Interviewer: What is the starting design, and how does it sit? The target is the archaeal UPF0201 protein GKC02_04435, or possibly one domain of it: MPQVTVRVSCFPTEDPEKVKQAILNIFPGSAFEKGETGYFAKTTSLERFKEVLRDLRILDTARTRLLKGREGNRTAFALNKQVAYVGKVSFVEERLALGSIDVVIDDVELGAVIDDIAPKTVDGEIP

The binder is a nanobody, numbered sequentially along its chain: EVQLVESGGGLVQPGGSLRLSCAASGFTLSSYIMAWFRQAPGKEREFVAESESPSRTIYGASVVGRFTMSRDDSKNTVYLQMNSLRAEDTAVYYCAARSKSSSSFRFKYWGQGTLVTVSS

Structure prediction before any mutation:
């Protein structure tokens, strides 16, 4: 099973429940832990994340980002907090100063996990 | 010049423990995300742990509960305490670093590795 770890900052001016809801919109069923400056969340399910990528028709972008962040059997990427709050996905390359949802996925068969999340497409379609 | 130097590898029996160290130079550890990876012969590089700060560490599924990563920013050193070692933990262990300010989520700096062999 893939191991998904999420880290998100929660600035003093932010509503913690909205910050948590942004994560739950993409990774439902996540177990939260309070960190020093935000939250950690863990899950083994990628099903909602996969659904959102397909609904938004951004599989090629997602695959590029998952491969770009790959080191062996782990990949890492960042998502926009405000976009996640409305139940959508936008990948960010922004630095930590702007605040993001930072995601690490590790699995002994990561190549297959990436193919399942974001398969290669032909003319915008999954072959 | 940035350098990462691992030490502490060796031969250990199954169920044993080992502590690895990674001495960093050429940068301030507190500005970096530090990680441990490992690679067995013929296998893909495997994520072991990464740490943004002393209180923020993520572990790979195969080592969670058995390995503990720590960092001492004042000594520019990271550690990996490996307990309940198994034969499948046999690998070359690498220390890696990436800047917290980088937009890349891949690790830029790597040590030469230290060999851990778990064998009866």
């Amino acid at each position: 099973m893939p191991q998904v770890t999420v880290r998100v900052s929660c600035f003093p001016t932010e509503d913690p429940e909205k910050v948590k809801q942004a994560i739950l919109n993409i990774f439902p069923g996540s177990a939260f832990e309070k960190g020093e400056t935000g939250y950690f969340a863990k899950t083994t399910s990628l099903e909602r994340f996969k659904e959102v990528l397909r609904d938004l028709r951004i599989l090629d972008t997602a695959r590029t980002r998952l491969l770009k962040g790959r080191e062996g059997n782990r990949t890492a990427f960042a998502l926009n907090k405000q976009v996640a709050y409305v139940g959508k996905v936008s990948f960010v390359e922004e630095r930590l100063a702007l605040g993001s949802i930072d995601v690490v996925i590790d699995d002994v068969e990561l190549g297959a996990v990436i193919d399942d999340i974001a398969p290669k497409t032909v003319d915008g379609e999954i072959p | 010049e940035v350098q990462l130097v691992e030490s502490g590898g060796g031969l250990v029996q199954p169920g044993g423990s080992l502590r690895l160290s990674c001495a960093a130079s050429g940068f301030t550890l507190s500005s970096y995300i530090m990680a441990w990876f490992r690679q067995a012969p013929g296998k893909e590089r495997e994520f072991v742990a990464e740490s943004e700060s002393p209180s923020r560490t993520i572990y790979g599924a195969s080592v969670v509960g058995r390995f503990t990563m720590s960092r001492d920013d004042s000594k520019n050193t990271v550690y990996l305490q490996m307990n309940s070692l198994r034969a499948e933990d046999t690998a070359v262990y690498y220390c890696a670093a990436r800047s917290k300010s980088s937009s890349s989520f891949r690790f830029k700096y790597w040590g030469q590795g230290t060999l851990v062999t778990v064998s009866s």

Designer: It lies against the target's strands and neighbouring loops, using CDR2, CDR3 and framework residues. In CDR2, Glu50 and Glu52 pair with target Arg74 and Arg7, while Ile58 rests on target Thr5 and Val104. In CDR3, Phe105, Arg106 and Phe107 cover the target from Lys68 to Ala78, flanked by framework Phe37, Glu44 and Phe47. All structures and outcomes here are a model's predictions, plausible but unconfirmed by experiment.

Interviewer: What does the mutation S103R do?

Designer: It is predicted to be tolerated, with essentially no change. Ser103 in CDR3 only grazes target Glu93, whereas arginine forms salt bridges with both Glu93 and Glu94. Charge pairs on an exposed loop may earn little because water competes for them. The starting design remains the baseline, the best design so far.

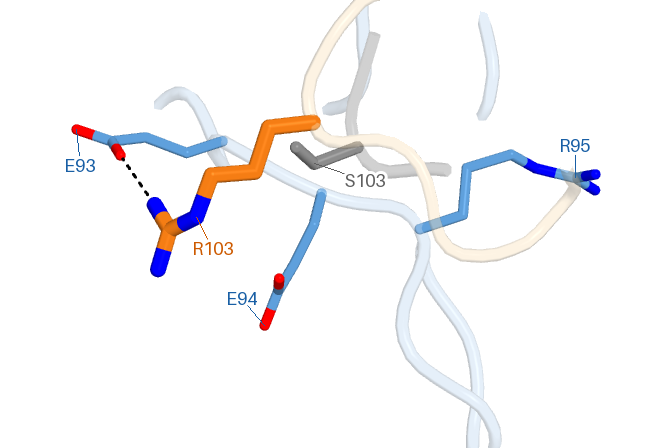
S103R beside target Glu93, Glu94 and Arg95, with the old side chain gray, the new one orange and the target's residues blue. Each close-up shows one of several predicted models, with close polar atoms joined by dashes; only those that persist from model to model count as bonds in the text.

Interviewer: And I58Q with F105K?

Designer: Predicted binding is far weaker. The model cannot place this variant with confidence, so the contacts of binder Ile58 with the target's strands, and of Phe105 with target Ala76, Phe77 and Ala78, have no reliable counterpart. Both mutations put polar groups where hydrophobic ones pack, a likely cost, though I cannot divide the blame. Neither is kept.

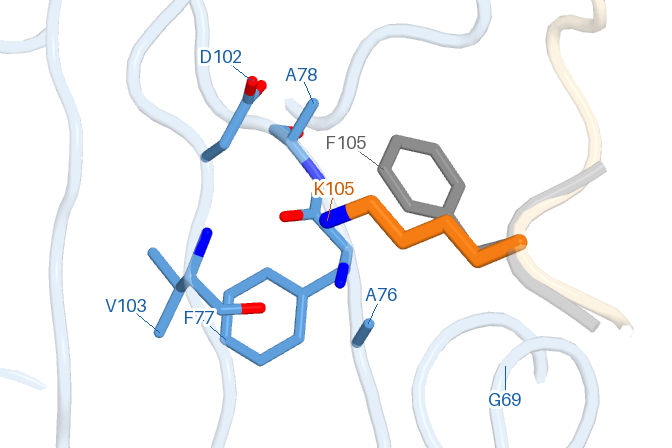
F105K laid onto the baseline pose, near target Gly69, Ala76, Phe77 and Ala78.

Interviewer: How does E52S fare?

Designer: It is predicted to be severely damaging. Binder Glu52 forms a salt bridge with Arg7 on a target strand, and with serine no dependable pose emerges. Serine is short and neutral, so it presumably leaves that arginine without a partner. Glutamate stays.

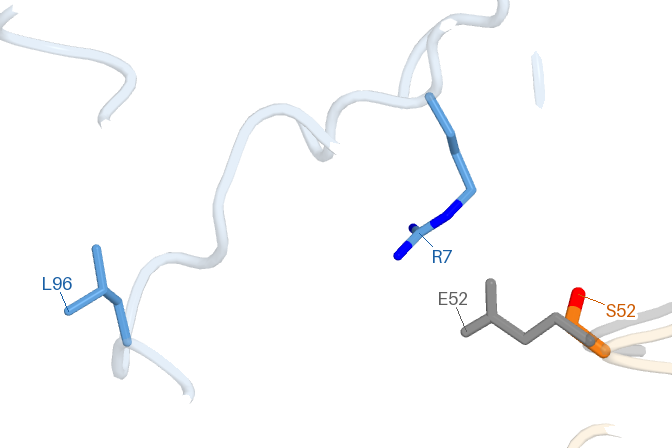
E52S with target Arg7 and Leu96.

Interviewer: What about E50H together with F107D?

Designer: The pair makes predicted binding much weaker, and the binder's placement becomes uncertain. In the baseline both residues meet target Arg74, Glu50 through charge and Phe107 through packing. Removing both partners probably undoes that arrangement, but this step cannot separate their effects. We keep the baseline.

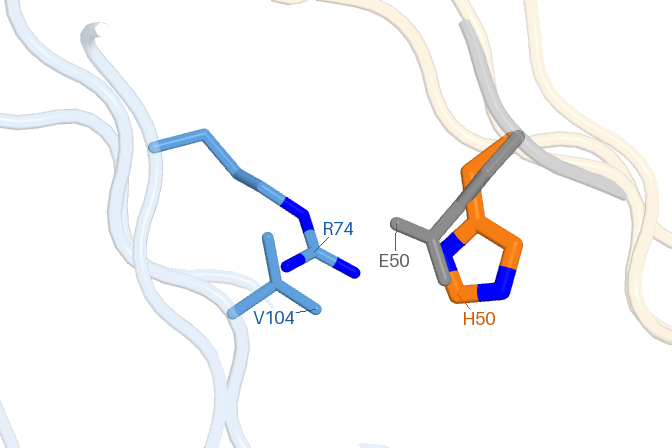
E50H laid onto the baseline pose, beside target Arg74 and Val104.

Interviewer: Suppose the only mutation is F107Q.

Designer: That is predicted to be highly damaging, with no convincing pose. Binder Phe107 lies against target Arg74 while its backbone hydrogen-bonds to target Glu71. Glutamine could still offer that backbone, so I infer that the ring matters, perhaps as a flat surface for the arginine. The mutation is dropped.

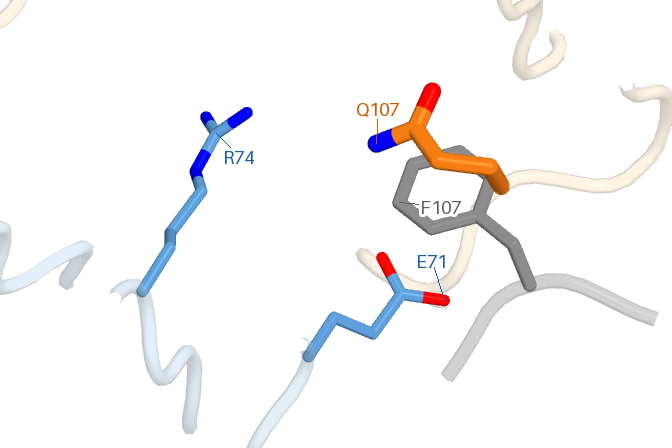
F107Q with target Glu71 and Arg74.

Interviewer: What happens with S55R and I58L?

Designer: Predicted binding falls sharply, and the model settles on no clear arrangement. In CDR2, Ser55 hydrogen-bonds to target Glu36, and Ile58 fits against target Thr5 and Val104. Arginine might seem a match for a glutamate, but it is bulky, and leucine branches differently from isoleucine. Either could upset the fit, and neither goes forward.

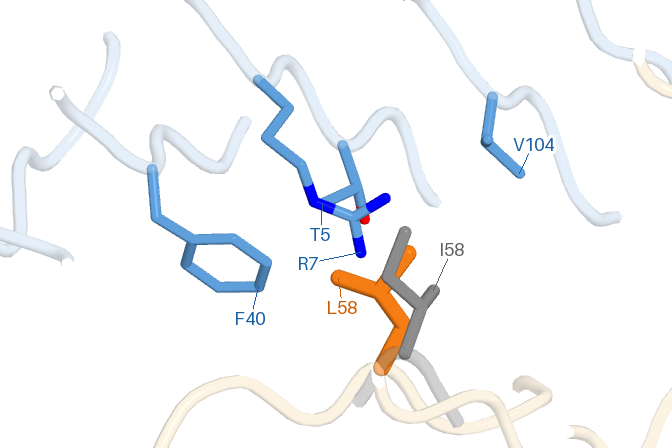
I58L among target Thr5, Arg7, Phe40 and Val104.

Interviewer: And two CDR3 mutations, S101G and R106Y?

Designer: Together they are predicted to be damaging. Binder position 101 just brushes target Arg95 either way. Binder Arg106, however, lies along target Lys68 and Gly69, hydrogen-bonds to the Arg70 backbone and pairs with Glu71, while tyrosine makes no lasting contact. The backbone hydrogen bonds of binder Phe105 and Phe107 also go, although framework Arg45 and Trp110 pick up target Glu71. Losing the arginine is the likelier cause, but glycine could also loosen the loop. The baseline stands.

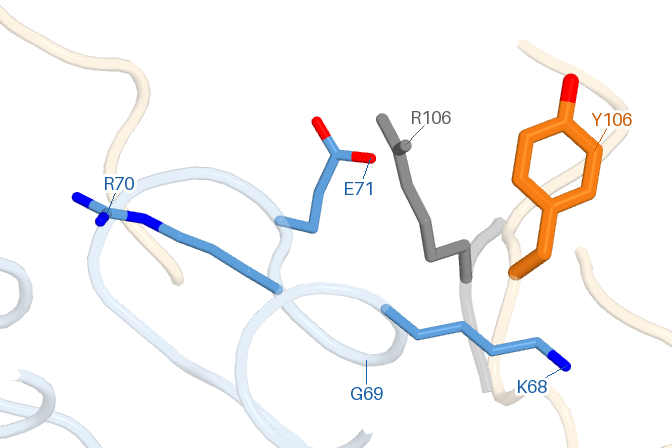
R106Y beside target Lys68, Gly69, Arg70 and Glu71.

Interviewer: What does F107M give?

Designer: Weaker predicted binding, though the pose survives. Methionine keeps the backbone hydrogen bond to target Glu71, but its side chain now rests on Glu71 instead of Arg74. A hydrophobic chain apparently serves better than glutamine without replacing the ring against that arginine. Phe107 stays.

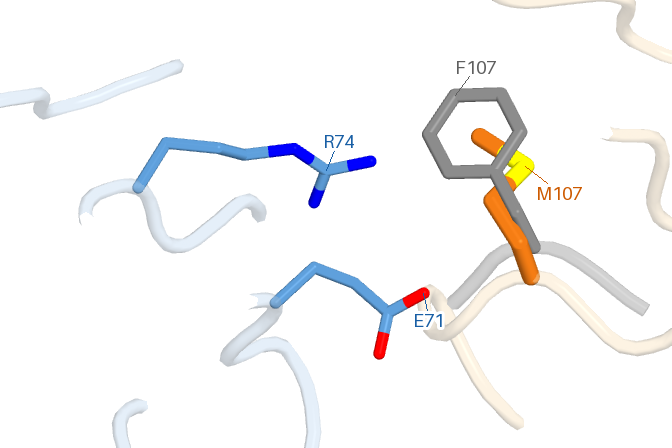
F107M with target Glu71 and Arg74.

Interviewer: How about E50Y?

Designer: It is predicted to be very damaging. The salt bridge from binder Glu50 to target Arg74 is no longer possible, and the model finds no trustworthy alternative. Tyrosine can stack on arginine, but this site seems to need the negative charge, or to lack room for a ring. We retain Glu50.

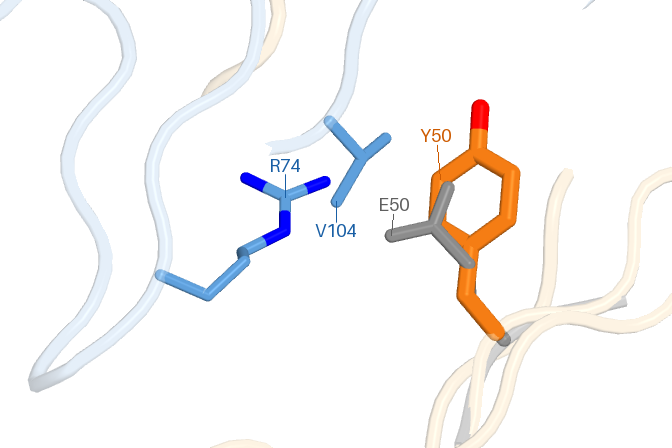
E50Y laid onto the baseline pose, near target Arg74 and Val104.

Interviewer: What comes of R98Y with F107W?

Designer: Predicted binding is far weaker, without a reliable pose. Binder Arg98 in CDR3 sits close to target Arg74, so removing its positive charge could ease repulsion. But both new side chains are bulky, and tryptophan may not fit where Phe107 meets that same arginine. Crowding is only a guess, and either mutation could be responsible. Both are discarded.

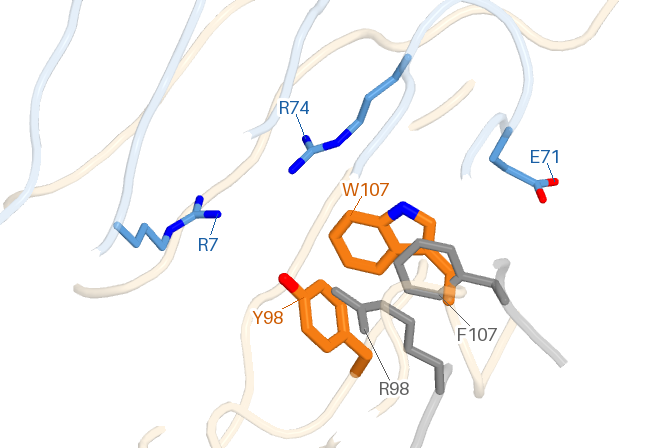
F107W and R98Y with target Arg7, Glu71 and Arg74.

Interviewer: And E52Y with F105V?

Designer: The combination is predicted to be damaging. Binder Tyr52 trades the salt bridge to target Arg7 for a hydrogen bond and packs against Arg7 and Phe40, which may explain why a pose persists here and not with serine. Binder Val105 still touches target Ala76 and Phe77 but loses Ala78 and the backbone bond to Arg74. Framework Glu44 and Arg45 lose their hydrogen bonds to target Asn73, and new contacts from binder Ser103 and Arg106 do not appear to compensate. The baseline is unchanged.

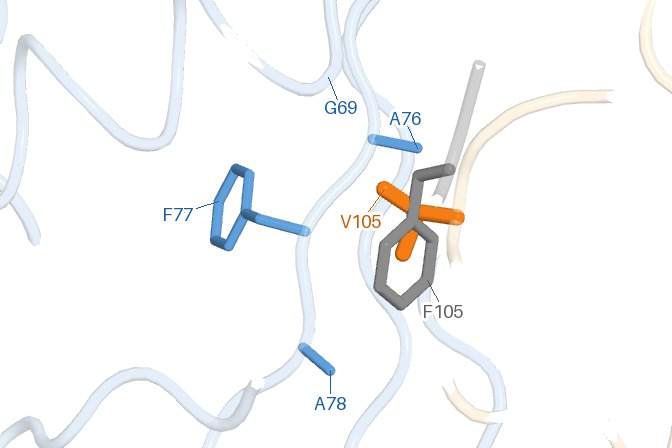
F105V with target Gly69, Ala76, Phe77 and Ala78.

Interviewer: What if F105M is paired with F107Y?

Designer: Predicted binding drops steeply, and no pose is credible. Binder Phe105 normally covers the target's Ala76 to Ala78 strand, and Phe107 lies on Arg74. Methionine gives up a rigid ring, while tyrosine adds a hydroxyl that needs space and a partner. Even these conservative swaps seem too much together, though I cannot single one out. Neither is adopted.

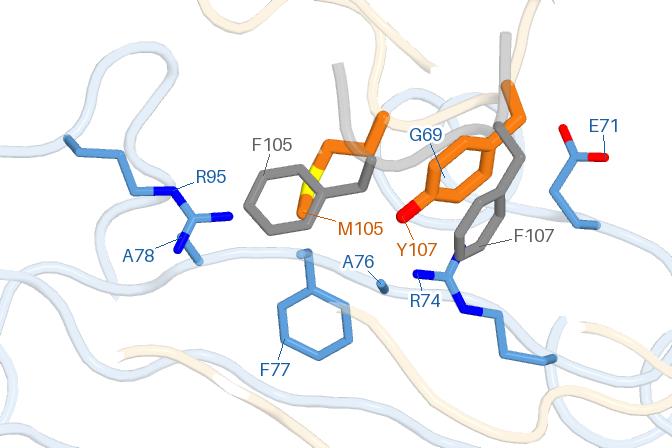
F105M and F107Y near target Glu71, Arg74, Ala76, Phe77 and Ala78.

Interviewer: What does F105P do by itself?

Designer: It is predicted to be damaging. Proline touches only target Gly69, giving up the strand packing and the backbone bond to Arg74. Binder Phe107 and Ala61 lose their backbone bonds too, and Arg106 packs less on target Glu71, though binder Arg45 gains a salt bridge there. Proline has no amide hydrogen and restricts the backbone, so it probably reshapes CDR3 as well as removing the ring. Phe105 stays.

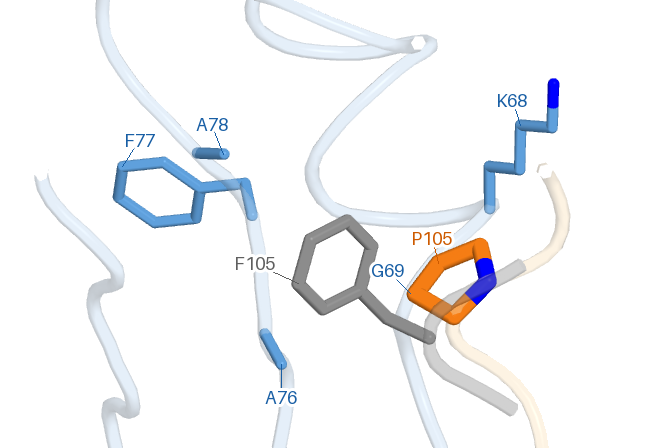
F105P with target Lys68, Gly69, Ala76, Phe77 and Ala78.

Interviewer: And the charge reversal E50K?

Designer: Predicted binding is much weaker, with the binder's position unresolved. Lysine puts a positive charge where glutamate pairs with target Arg74. Histidine, tyrosine and lysine all lack the carboxylate, which suggests that this salt bridge is central. The baseline holds.

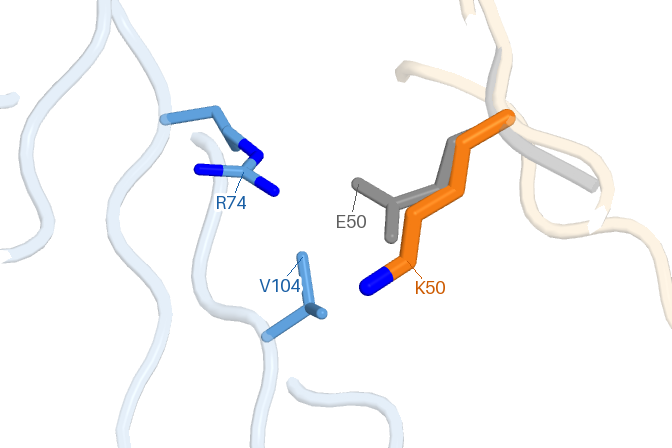
E50K laid onto the baseline pose, beside target Arg74 and Val104.

Interviewer: What is the effect of S55G?

Designer: It is predicted to be advantageous. The hydrogen bond from binder Ser55 to target Glu36 disappears, and glycine only skims target Phe40. Elsewhere, binder Arg106 gains packing on target Arg70, and Trp110 on Glu71. The local contacts do not explain the gain, though glycine may let CDR2 turn more comfortably. This becomes the new baseline.

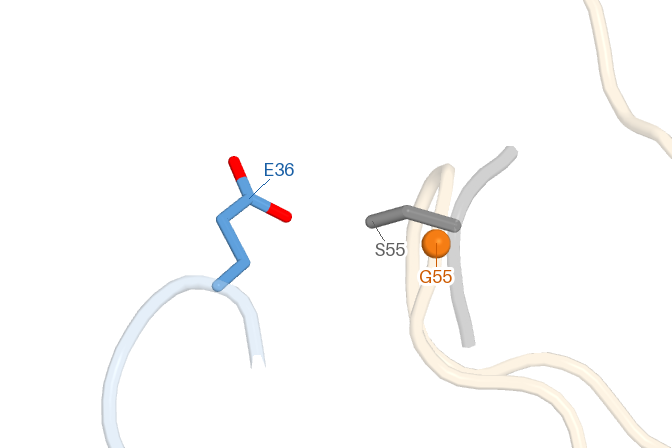
S55G beside target Glu36.

Interviewer: On that baseline, what about R98V with S103R?

Designer: Predicted binding is stronger. Binder Arg98 sits near target Arg7, Arg74 and Arg95, whereas valine is neutral and makes no persistent target contact. Binder Arg103 packs on target Glu94 and forms a salt bridge with it, where serine hardly reaches the surface. Binder Arg56 also no longer sits close to target Arg7. Since S103R alone made no difference earlier, relief of repulsion is a plausible explanation, but R98V is not tested separately. Both mutations join the baseline.

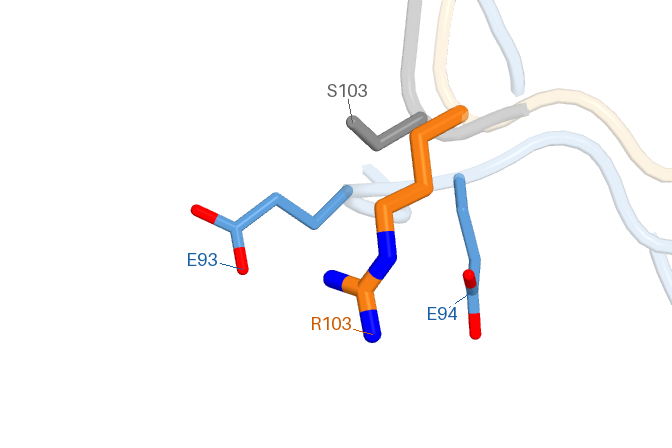
S103R with target Glu93 and Glu94.

Interviewer: How does F107D fare in this setting?

Designer: It is predicted to be severely damaging, leaving no well-defined pose. Aspartate might in principle pair with target Arg74, but it removes the ring packed there and brings negative charge near target Glu71. Packing seems to matter more here than another charge. The baseline keeps Phe107.

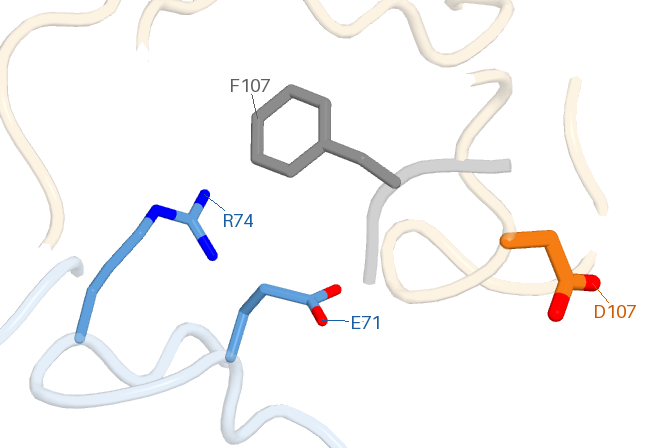
F107D laid onto the baseline pose, with target Glu71 and Arg74.

Interviewer: And R106Q with F107K?

Designer: Far weaker binding is predicted, and the model cannot dock the variant convincingly. Glutamine cannot reproduce binder Arg106's salt bridge to target Glu71, and lysine replaces the ring on target Arg74 with a like charge. Both plausibly hurt, in unknown shares, and neither is kept.

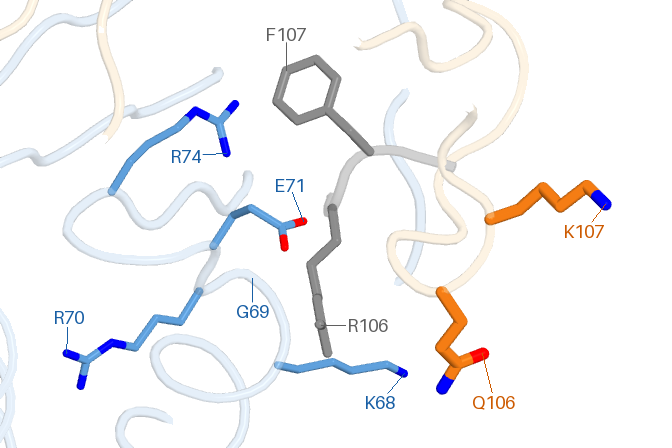
R106Q and F107K laid onto the baseline pose, near target Lys68, Gly69, Arg70, Glu71 and Arg74.

Interviewer: Which design comes out best overall?

Designer: The one carrying S55G, R98V and S103R. Its predicted binding is far stronger than the starting design's, although confidence in the interface is only moderate. Its sequence is: EVQLVESGGGLVQPGGSLRLSCAASGFTLSSYIMAWFRQAPGKEREFVAESESPGRTIYGASVVGRFTMSRDDSKNTVYLQMNSLRAEDTAVYYCAAVSKSSRSFRFKYWGQGTLVTVSS

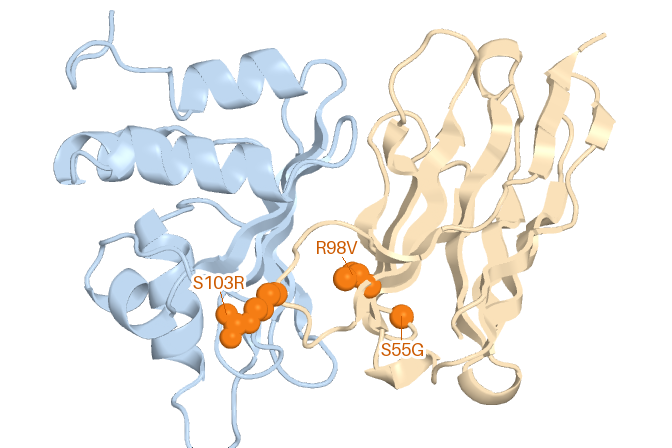
The whole final complex, with the target pale blue, the binder pale orange and the side chains that differ from the start as orange spheres.

Interviewer: So what does this target want from a binder?

Designer: The predictions favor glutamates at binder positions 50 and 52, facing target Arg74 and Arg7, and phenylalanines at 105 and 107, covering the Ala76 to Ala78 strand and Arg74. They also support arginine at 106 for target Glu71 and isoleucine at 58 for target Thr5 and Val104, though those two change only alongside other mutations. Framework Phe37 and Phe47 complete the packing around target Arg74.

Around that core, the predictions favor glycine at binder position 55, and a small neutral residue at 98 combined with arginine at 103 near target Glu94. They argue against positive charge facing the target's arginines, against removing either glutamate, and against replacing either phenylalanine, whether with a polar residue, a proline or another hydrophobic side chain.